The binder covered a surface made mostly of loops on the IPExxxVDY family protein from an unclassified Aquimarina. This surface mixed acidic and hydrophobic side chains, and took in two helical patches and the C-terminal tail. All structures and outcomes described here came from computation, and none from an assay.

The target sequence was: MDTIHFDIQKSNIEDYLTTAIFVNNIDLKDILFQVEQSQIKDPSLINIAGAYEGISPYIAFHLKNHFLKDTIREYQYYGDRFTLMEYANTGIPGDHTITCQIDICKDVVEWSNFKNFDSLTAIEFDYSDIGSFRFERKQYEAAISTLCNNQIKELYV

The starting design, a 79-residue minibinder, was: MEKFLKDLIEFAKDVIKRYTSGEMSNEEFREKHREFLRRYNEIKKRHYKLSEEEKKRILKLNHRLKNLSDILLFLYKLQ

Computed backbone of the complex, before any changes:
């Protein structure tokens, strides 16, 4: 079984909060970077690998529960697919997102079928080396609950 | 383009301030949020036509708008 945890972090770009995702104690951005970097053939595009920033914790944890598939329409796709992170290099929502299918079963939560969307470069990365992550449902829910209990007192405007 | 982004940032900040302080009704907030979305969508359409230099100049403003857009959506969904 894989492990997951989340962290609410300040963006490196501007003064606002983002949701970092750690799978097996590795930042998901770094996991994606390793898979994506080797598939970029055009050197002018090298900076797109791993160039993600987590979604707003207001959306992910405080409004509903994004990672339990109860979220806003803008972050949902066909086939039980959900946005994990957004592109950092433009700041335009939907421009280069990373998504996966989320399946919540009795004792297991599975993240599978990772897929990027890129309207600028039309690059479609192959994520078969990631395959899937399988989390114990109680551990997954506990990781989310930890963040829901960390109340954000002020809106970062 | 840069002025358009800055004006929209200030618009969003004002809406958030007035709504969270109780100076704006839910109905007025929904109207202001729709106006924000219309202007934000126009930015997203125009972004792809910008030079790489222009894109670099507005990068931080885009992220500020993204954050403000998320806050507005959060407040809207709480109604």
């Amino acid at each position: 079984m894989d492990t997951i945890h989340f962290d609410i972090q300040k963006s490196n770009i501007e003064d606002y909060l983002t949701t970092a995702i750690f799978v097996n104690n590795i930042d998901l951005k770094d996991i994606l970077f390793q898979v994506e970097q080797s598939q970029i053939k055009d050197p002018s595009l090298i900076n797109i690998a791993g160039a993600y920033e987590g979604i707003s914790p207001y959306i992910a944890f405080h409004l509903k529960n994004h990672f339990l598939k109860d979220t806003i329409r803008e972050y949902q796709y066909y086939g039980d697919r959900f946005t994990l992170m957004e592109y950092a290099n433009t700041g335009i929502p939907g421009d280069h997102t990373i998504t996966c299918q989320i399946d919540i079963c009795k004792d297991v939560v599975e993240w599978s079928n990772f897929k990027n969307f890129d309207s600028l470069t039309a690059i479609e990365f192959d994520y078969s080396d990631i395959g899937s992550f399988r989390f114990e449902r109680k551990q997954y829910e506990a990781a989310i609950s930890t963040l829901c209990n960390n109340q954000i007192k002020e809106l970062y405007v | 383009m840069e002025k358009f982004l800055k004006d929209l940032i200030e618009f969003a900040k004002d809406v958030i301030k007035r709504y969270t302080s109780g100076e704006m009704s839910n109905e007025e907030f929904r109207e202001k949020h729709r106006e924000f979305l219309r202007r934000y969508n126009e930015i997203k359409k125009r972004h792809y036509k910008l030079s790489e230099e222009e894109k670099k100049r507005i990068l931080k403003l885009n992220h500020r708008l993204k954050n403000l857009s998320d806050i507005l959506l959060f407040l809207y969904k709480l109604q």

Binder helix 3 supplied most of the interface, while helix 2 lay against the target loop around T90 to D95 and helix 1 touched the target's terminal V157. Each round made changes to the working design, the best binder up to that point, and was judged against it.

Round 1 combined Y48→K and N67→K, and the modelled interaction became much weaker. On helix 2, Y48 had hydrogen-bonded to target D95 and S119; on helix 3, N67 had bonded to the backbone of target Y156. The variant could not be placed reliably, so its contacts offered no explanation.

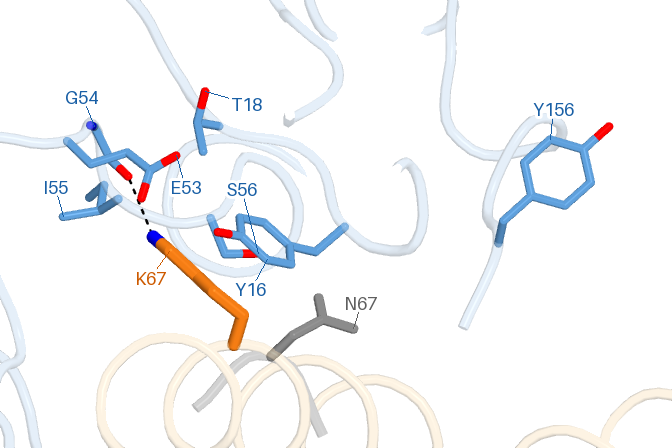
N67→K is shown near target Y16, S56 and Y156, with the old side chain gray, the new one orange and target residues blue. The close-ups each come from a single predicted structure, whose polar contacts are dashed; only those that persist from model to model count as bonds in the text.

Round 2, with H47→Y and N67→H, came out ahead in the prediction. Y47 on helix 2 lay against target T90 and I92, as the histidine had. H67 kept the contact with target Y16 and the backbone bond to Y156, and now also packed against Y156. A ring that could still hydrogen-bond may have suited these tyrosines, although neither change was tested alone. Both entered the working design.

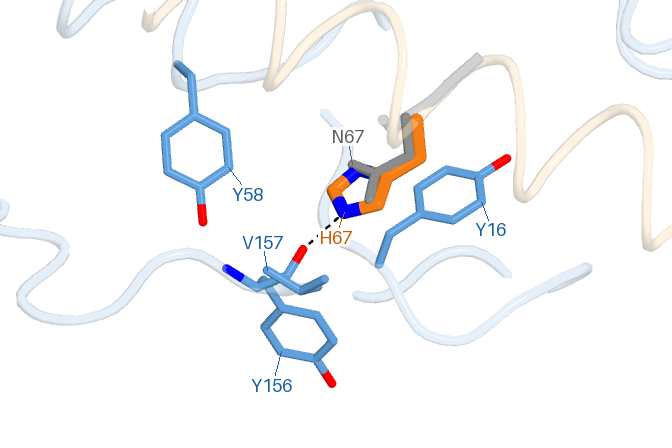
N67→H is shown with target Y16, Y58, Y156 and V157.

In round 3, N62→T and D70→Y, both on helix 3, were predicted to boost binding. T62 preserved a hydrogen bond to the backbone of target T90 and additionally touched I92. Whereas D70 had met only target S56, Y70 also reached I59 and Y75 and hydrogen-bonded to E86. Tyrosine plausibly filled more space while replacing a negative charge with a donor for the target's carboxylate. The pair was carried forward.

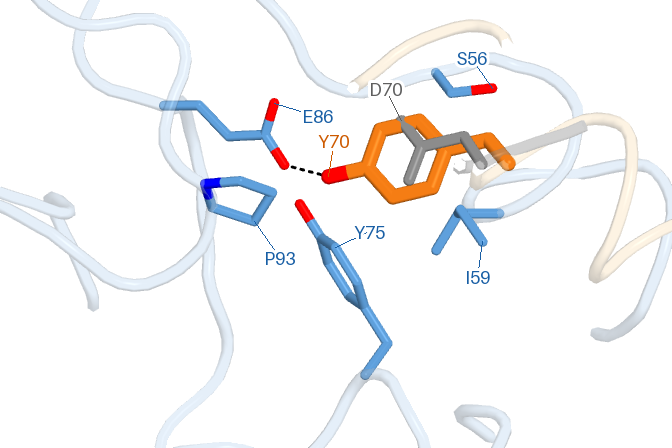
D70→Y is shown among target S56, I59, Y75 and E86.

Round 4 introduced F74→L and K77→H near the end of helix 3, and was favored by the calculation. L74 retained the phenylalanine's contacts with target Y58 and L63. K77 had formed a salt bridge with target E74 but sat near the positive target R73; H77 hydrogen-bonded to E74, stayed against L63 and added I72. Less repulsion and extra packing may have contributed, and both changes were kept.

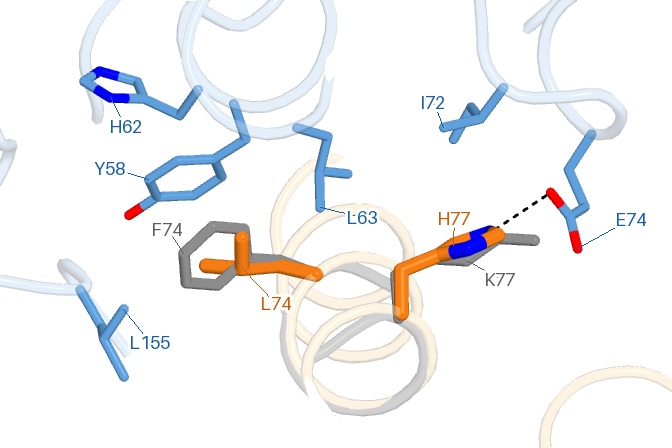
F74→L and K77→H are shown with target Y58, L63, I72 and E74.

Round 5 paired K60→N with K66→F on helix 3 and was predicted to be strongly deleterious. K60 had rested against target E14, and K66 had formed salt bridges with target E53 and E86. No dependable binding arrangement emerged, but phenylalanine could not have replaced those charge pairs.

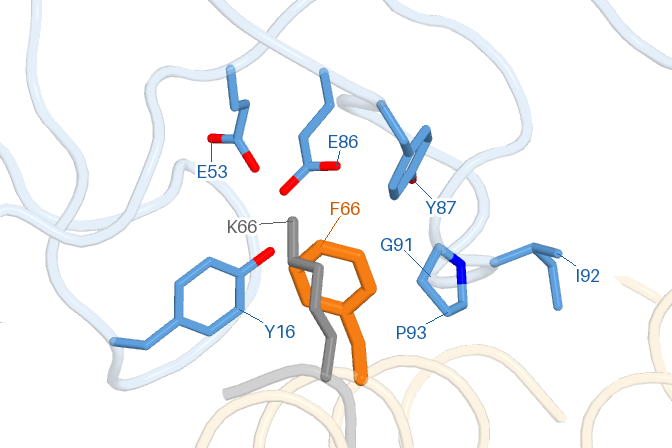
K66→F is shown beside target E53, E86 and P93.

With Y48→K and R64→K in round 6, the modelled interaction got weaker. K48 made no lasting contact where tyrosine had engaged target D95 and L120. On helix 3, K64 still reached target E14 and the D15 backbone, but lacked arginine's salt bridge to E14 and its bond to the Y156 backbone. Lysine apparently could not span as many partners as the branched guanidinium group.

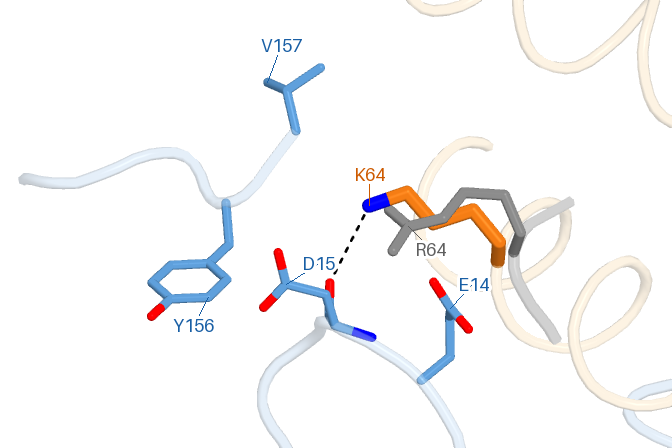
R64→K is shown with target E14, D15 and Y156.

Round 7, Y47→D with K66→F, fell far behind in the prediction. It removed the ring lying on target T90 and I92 along with the lysine bridging target E53 and E86. As in round 5, the binder's placement was uncertain, which cast suspicion on the shared K66→F without isolating it.

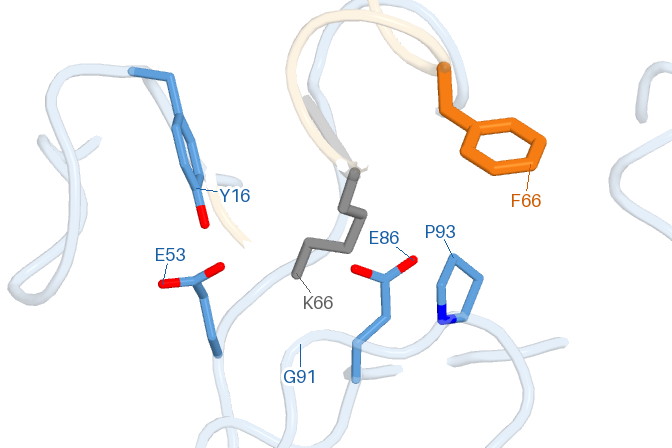
K66→F is shown near target E53 and E86, with the variant laid onto the earlier design's pose.

In round 8, K13→Q on helix 1 and I71→L on helix 3 were predicted to be neutral. Q13 touched target V157 as lysine had, and L71 kept target L155 and V157 while adding Y58. The tail seemed to accept either aliphatic side chain at binder position 71, and the working design stayed unchanged.

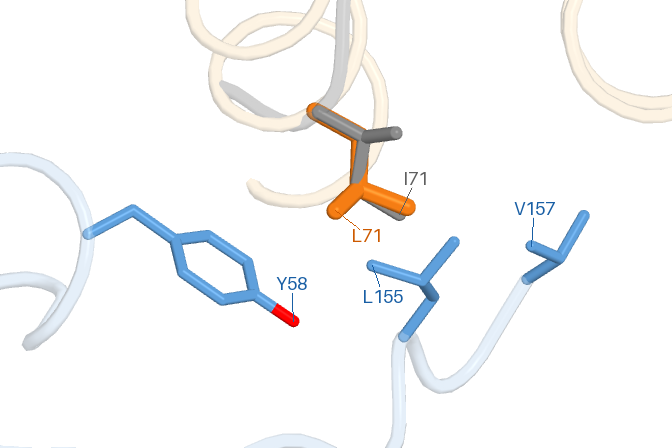
I71→L is shown against target Y58, L155 and V157.

Round 9 brought Y40→L and I71→Q, which the calculation strongly disfavored. On helix 2, L40 maintained the contact with target P93. Q71 traded packing on target L155 and V157 for a bond to the L155 backbone and contact with Y156, and binder I16 also lost V157. A polar amide probably served this hydrophobic cluster poorly, though losing the Y40 ring may also have mattered.

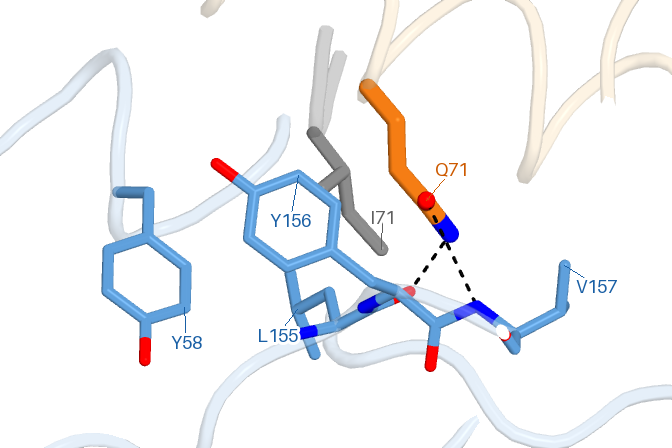
I71→Q is shown with target L155, Y156 and V157.

H67→K and L74→F, in round 10, were predicted to diminish binding sharply. K67 gave up histidine's bonds to the backbone of target L155 and Y156 and formed a salt bridge with target D15. The binder shifted, and its K13 and I16 left target V157. Because F74 met the same partners as leucine, the redirected lysine was the likelier cause.

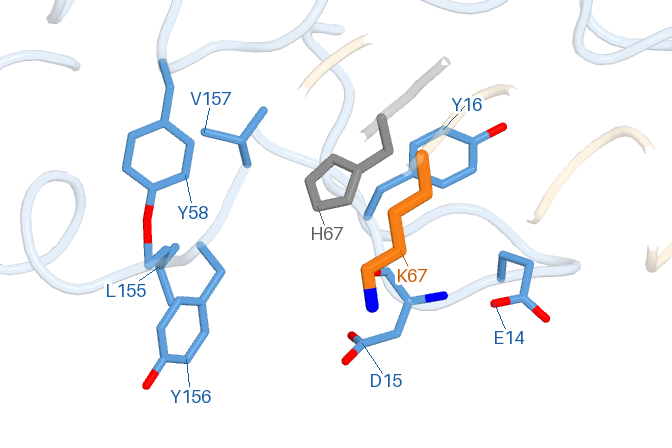
H67→K is shown among target D15, Y16, L155 and Y156.

Round 11 made I16→N on helix 1 and Y76→L on helix 3, and the modelled interaction weakened greatly. Neither new residue held a steady contact, whereas I16 had packed against target V157 and Y76 had only grazed target E74. Binder K13 lost V157 too, again suggesting that the tail needed hydrophobic support.

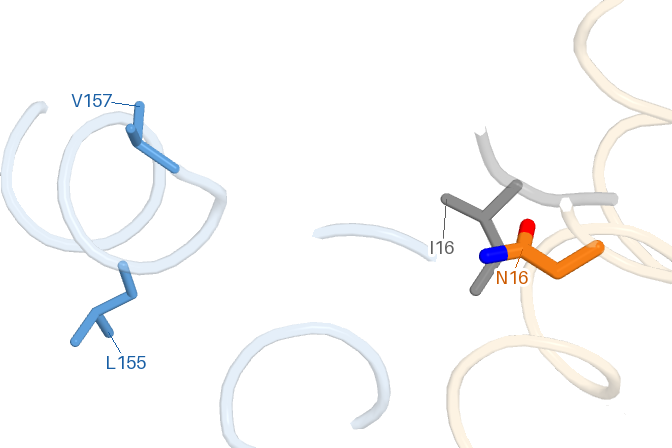
I16→N is shown near target L155 and V157.

Round 12 joined H67→K to Y70→E and came out far behind in the prediction. K67 again turned to target D15, and the binder shifted. E70 hydrogen-bonded to target Y156 but lost tyrosine's packing and put a negative charge near target E86, presumably replacing an attraction with a repulsion.

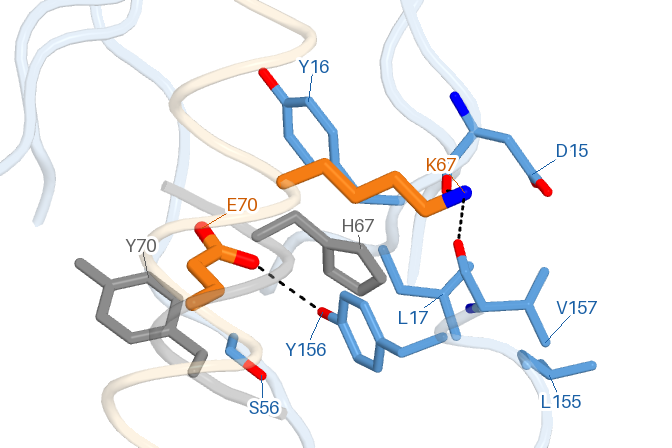
Y70→E and H67→K are shown with target D15, Y16, S56 and Y156.

In round 13, L68→F on helix 3 and Y70→E were heavily disfavored by the calculation. F68 touched target V157 just as leucine had. E70 contacted target I59 and bonded to Y75, but again lay near the like-charged E86, while binder R64 lost its bonds to the target backbone. The glutamate looked the more probable liability.

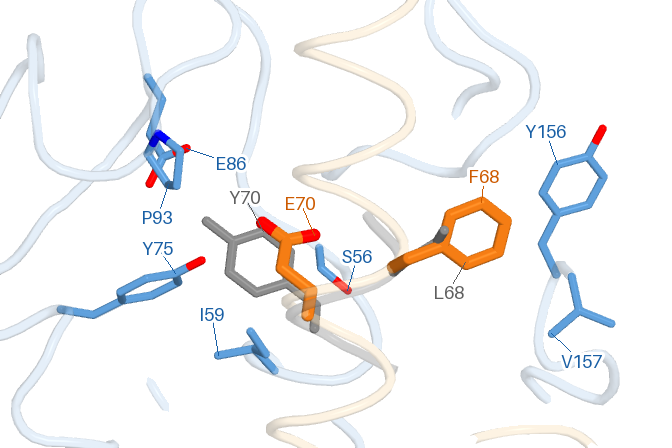
Y70→E and L68→F are shown with target I59, Y75, E86 and V157.

Round 14 tried T62→N with Y70→H, a pair predicted to be highly deleterious. N62 kept the backbone bond to target T90 but lost I92. H70 reached target I59 and Y75 but neither S56 nor E86. Avoiding a negative charge at this position therefore seemed insufficient, and tyrosine's length and hydroxyl probably counted as well.

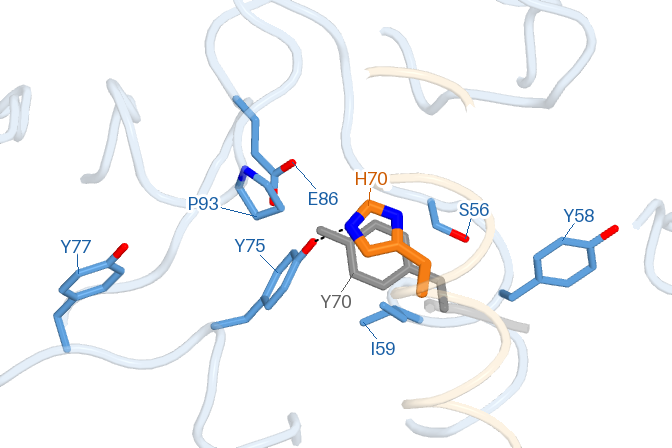
Y70→H is shown among target S56, I59, Y75 and E86.

After Y48→G and K60→E in round 15, the modelled interaction was far weaker. Glycine gave up the bond to target D95 and scarcely reached L120, while E60 placed an acid beside target E14. Lost packing, repulsion and glycine's low helix propensity could each have contributed.

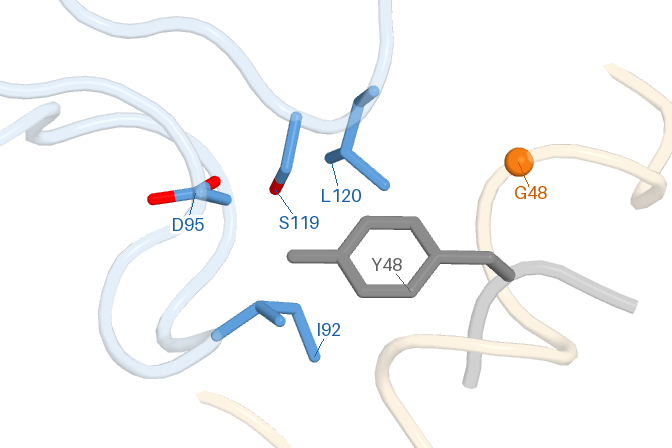
Y48→G is shown with target D95, S119 and L120.

Round 16 restored two starting residues through Y47→H and Y70→D, and was predicted to diminish binding. H47 still lay on target T90 and I92. D70 touched target S56 and bonded to Y75 but lost I59 and E86, and binder Y48 lost its bond to target D95. The result was consistent with a preference for tyrosine at binder position 70.

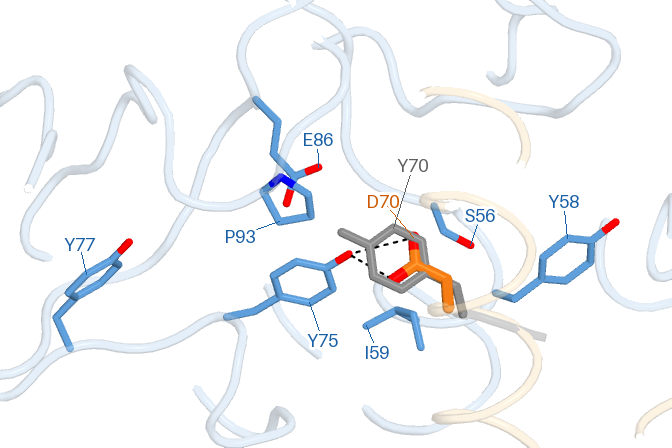
Y70→D is shown beside target S56, I59, Y75 and E86.

The best design overall was the one reached in round 4, carrying H47→Y, N62→T, N67→H, D70→Y, F74→L and K77→H. It came out far ahead of the start in the prediction, with a confidently modelled interface.

Its sequence was: MEKFLKDLIEFAKDVIKRYTSGEMSNEEFREKHREFLRRYNEIKKRYYKLSEEEKKRILKLTHRLKHLSYILLLLYHLQ

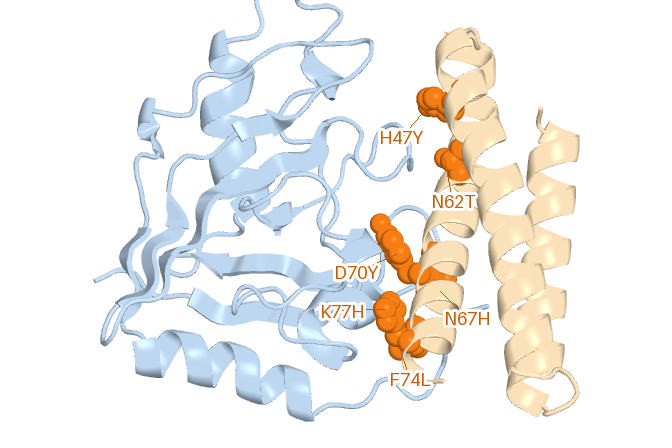
The final complex is shown with the target pale blue, the binder pale orange and the side chains that differ from the start as orange spheres.

Because changes came in pairs, the preferences at single positions remained inferences. The predictions favored an interface carried by binder helix 3, with tyrosine at 70 to pack broadly and bond to target E86, and histidine at 67 to hold the backbone of the target's tail. They favored positive side chains opposite the acids: binder K66 at target E53 and E86, and binder R64 at target E14. Aliphatic residues at binder positions 16 and 71 suited the hydrophobic tail, with leucine tolerated at 71. Binder Y47, Y48 and T62 covered the target loop from T90 to D95, and binder L74 and H77 the patch around target L63.

The calculation disfavored designs with acids at binder positions 60 or 70, histidine at 70, lysine at 67, phenylalanine at 66, polar amides at 16 or 71, or no ring at 48. A new salt bridge or hydrogen bond did not rescue variants that also loosened their modelled hold on the target's tail.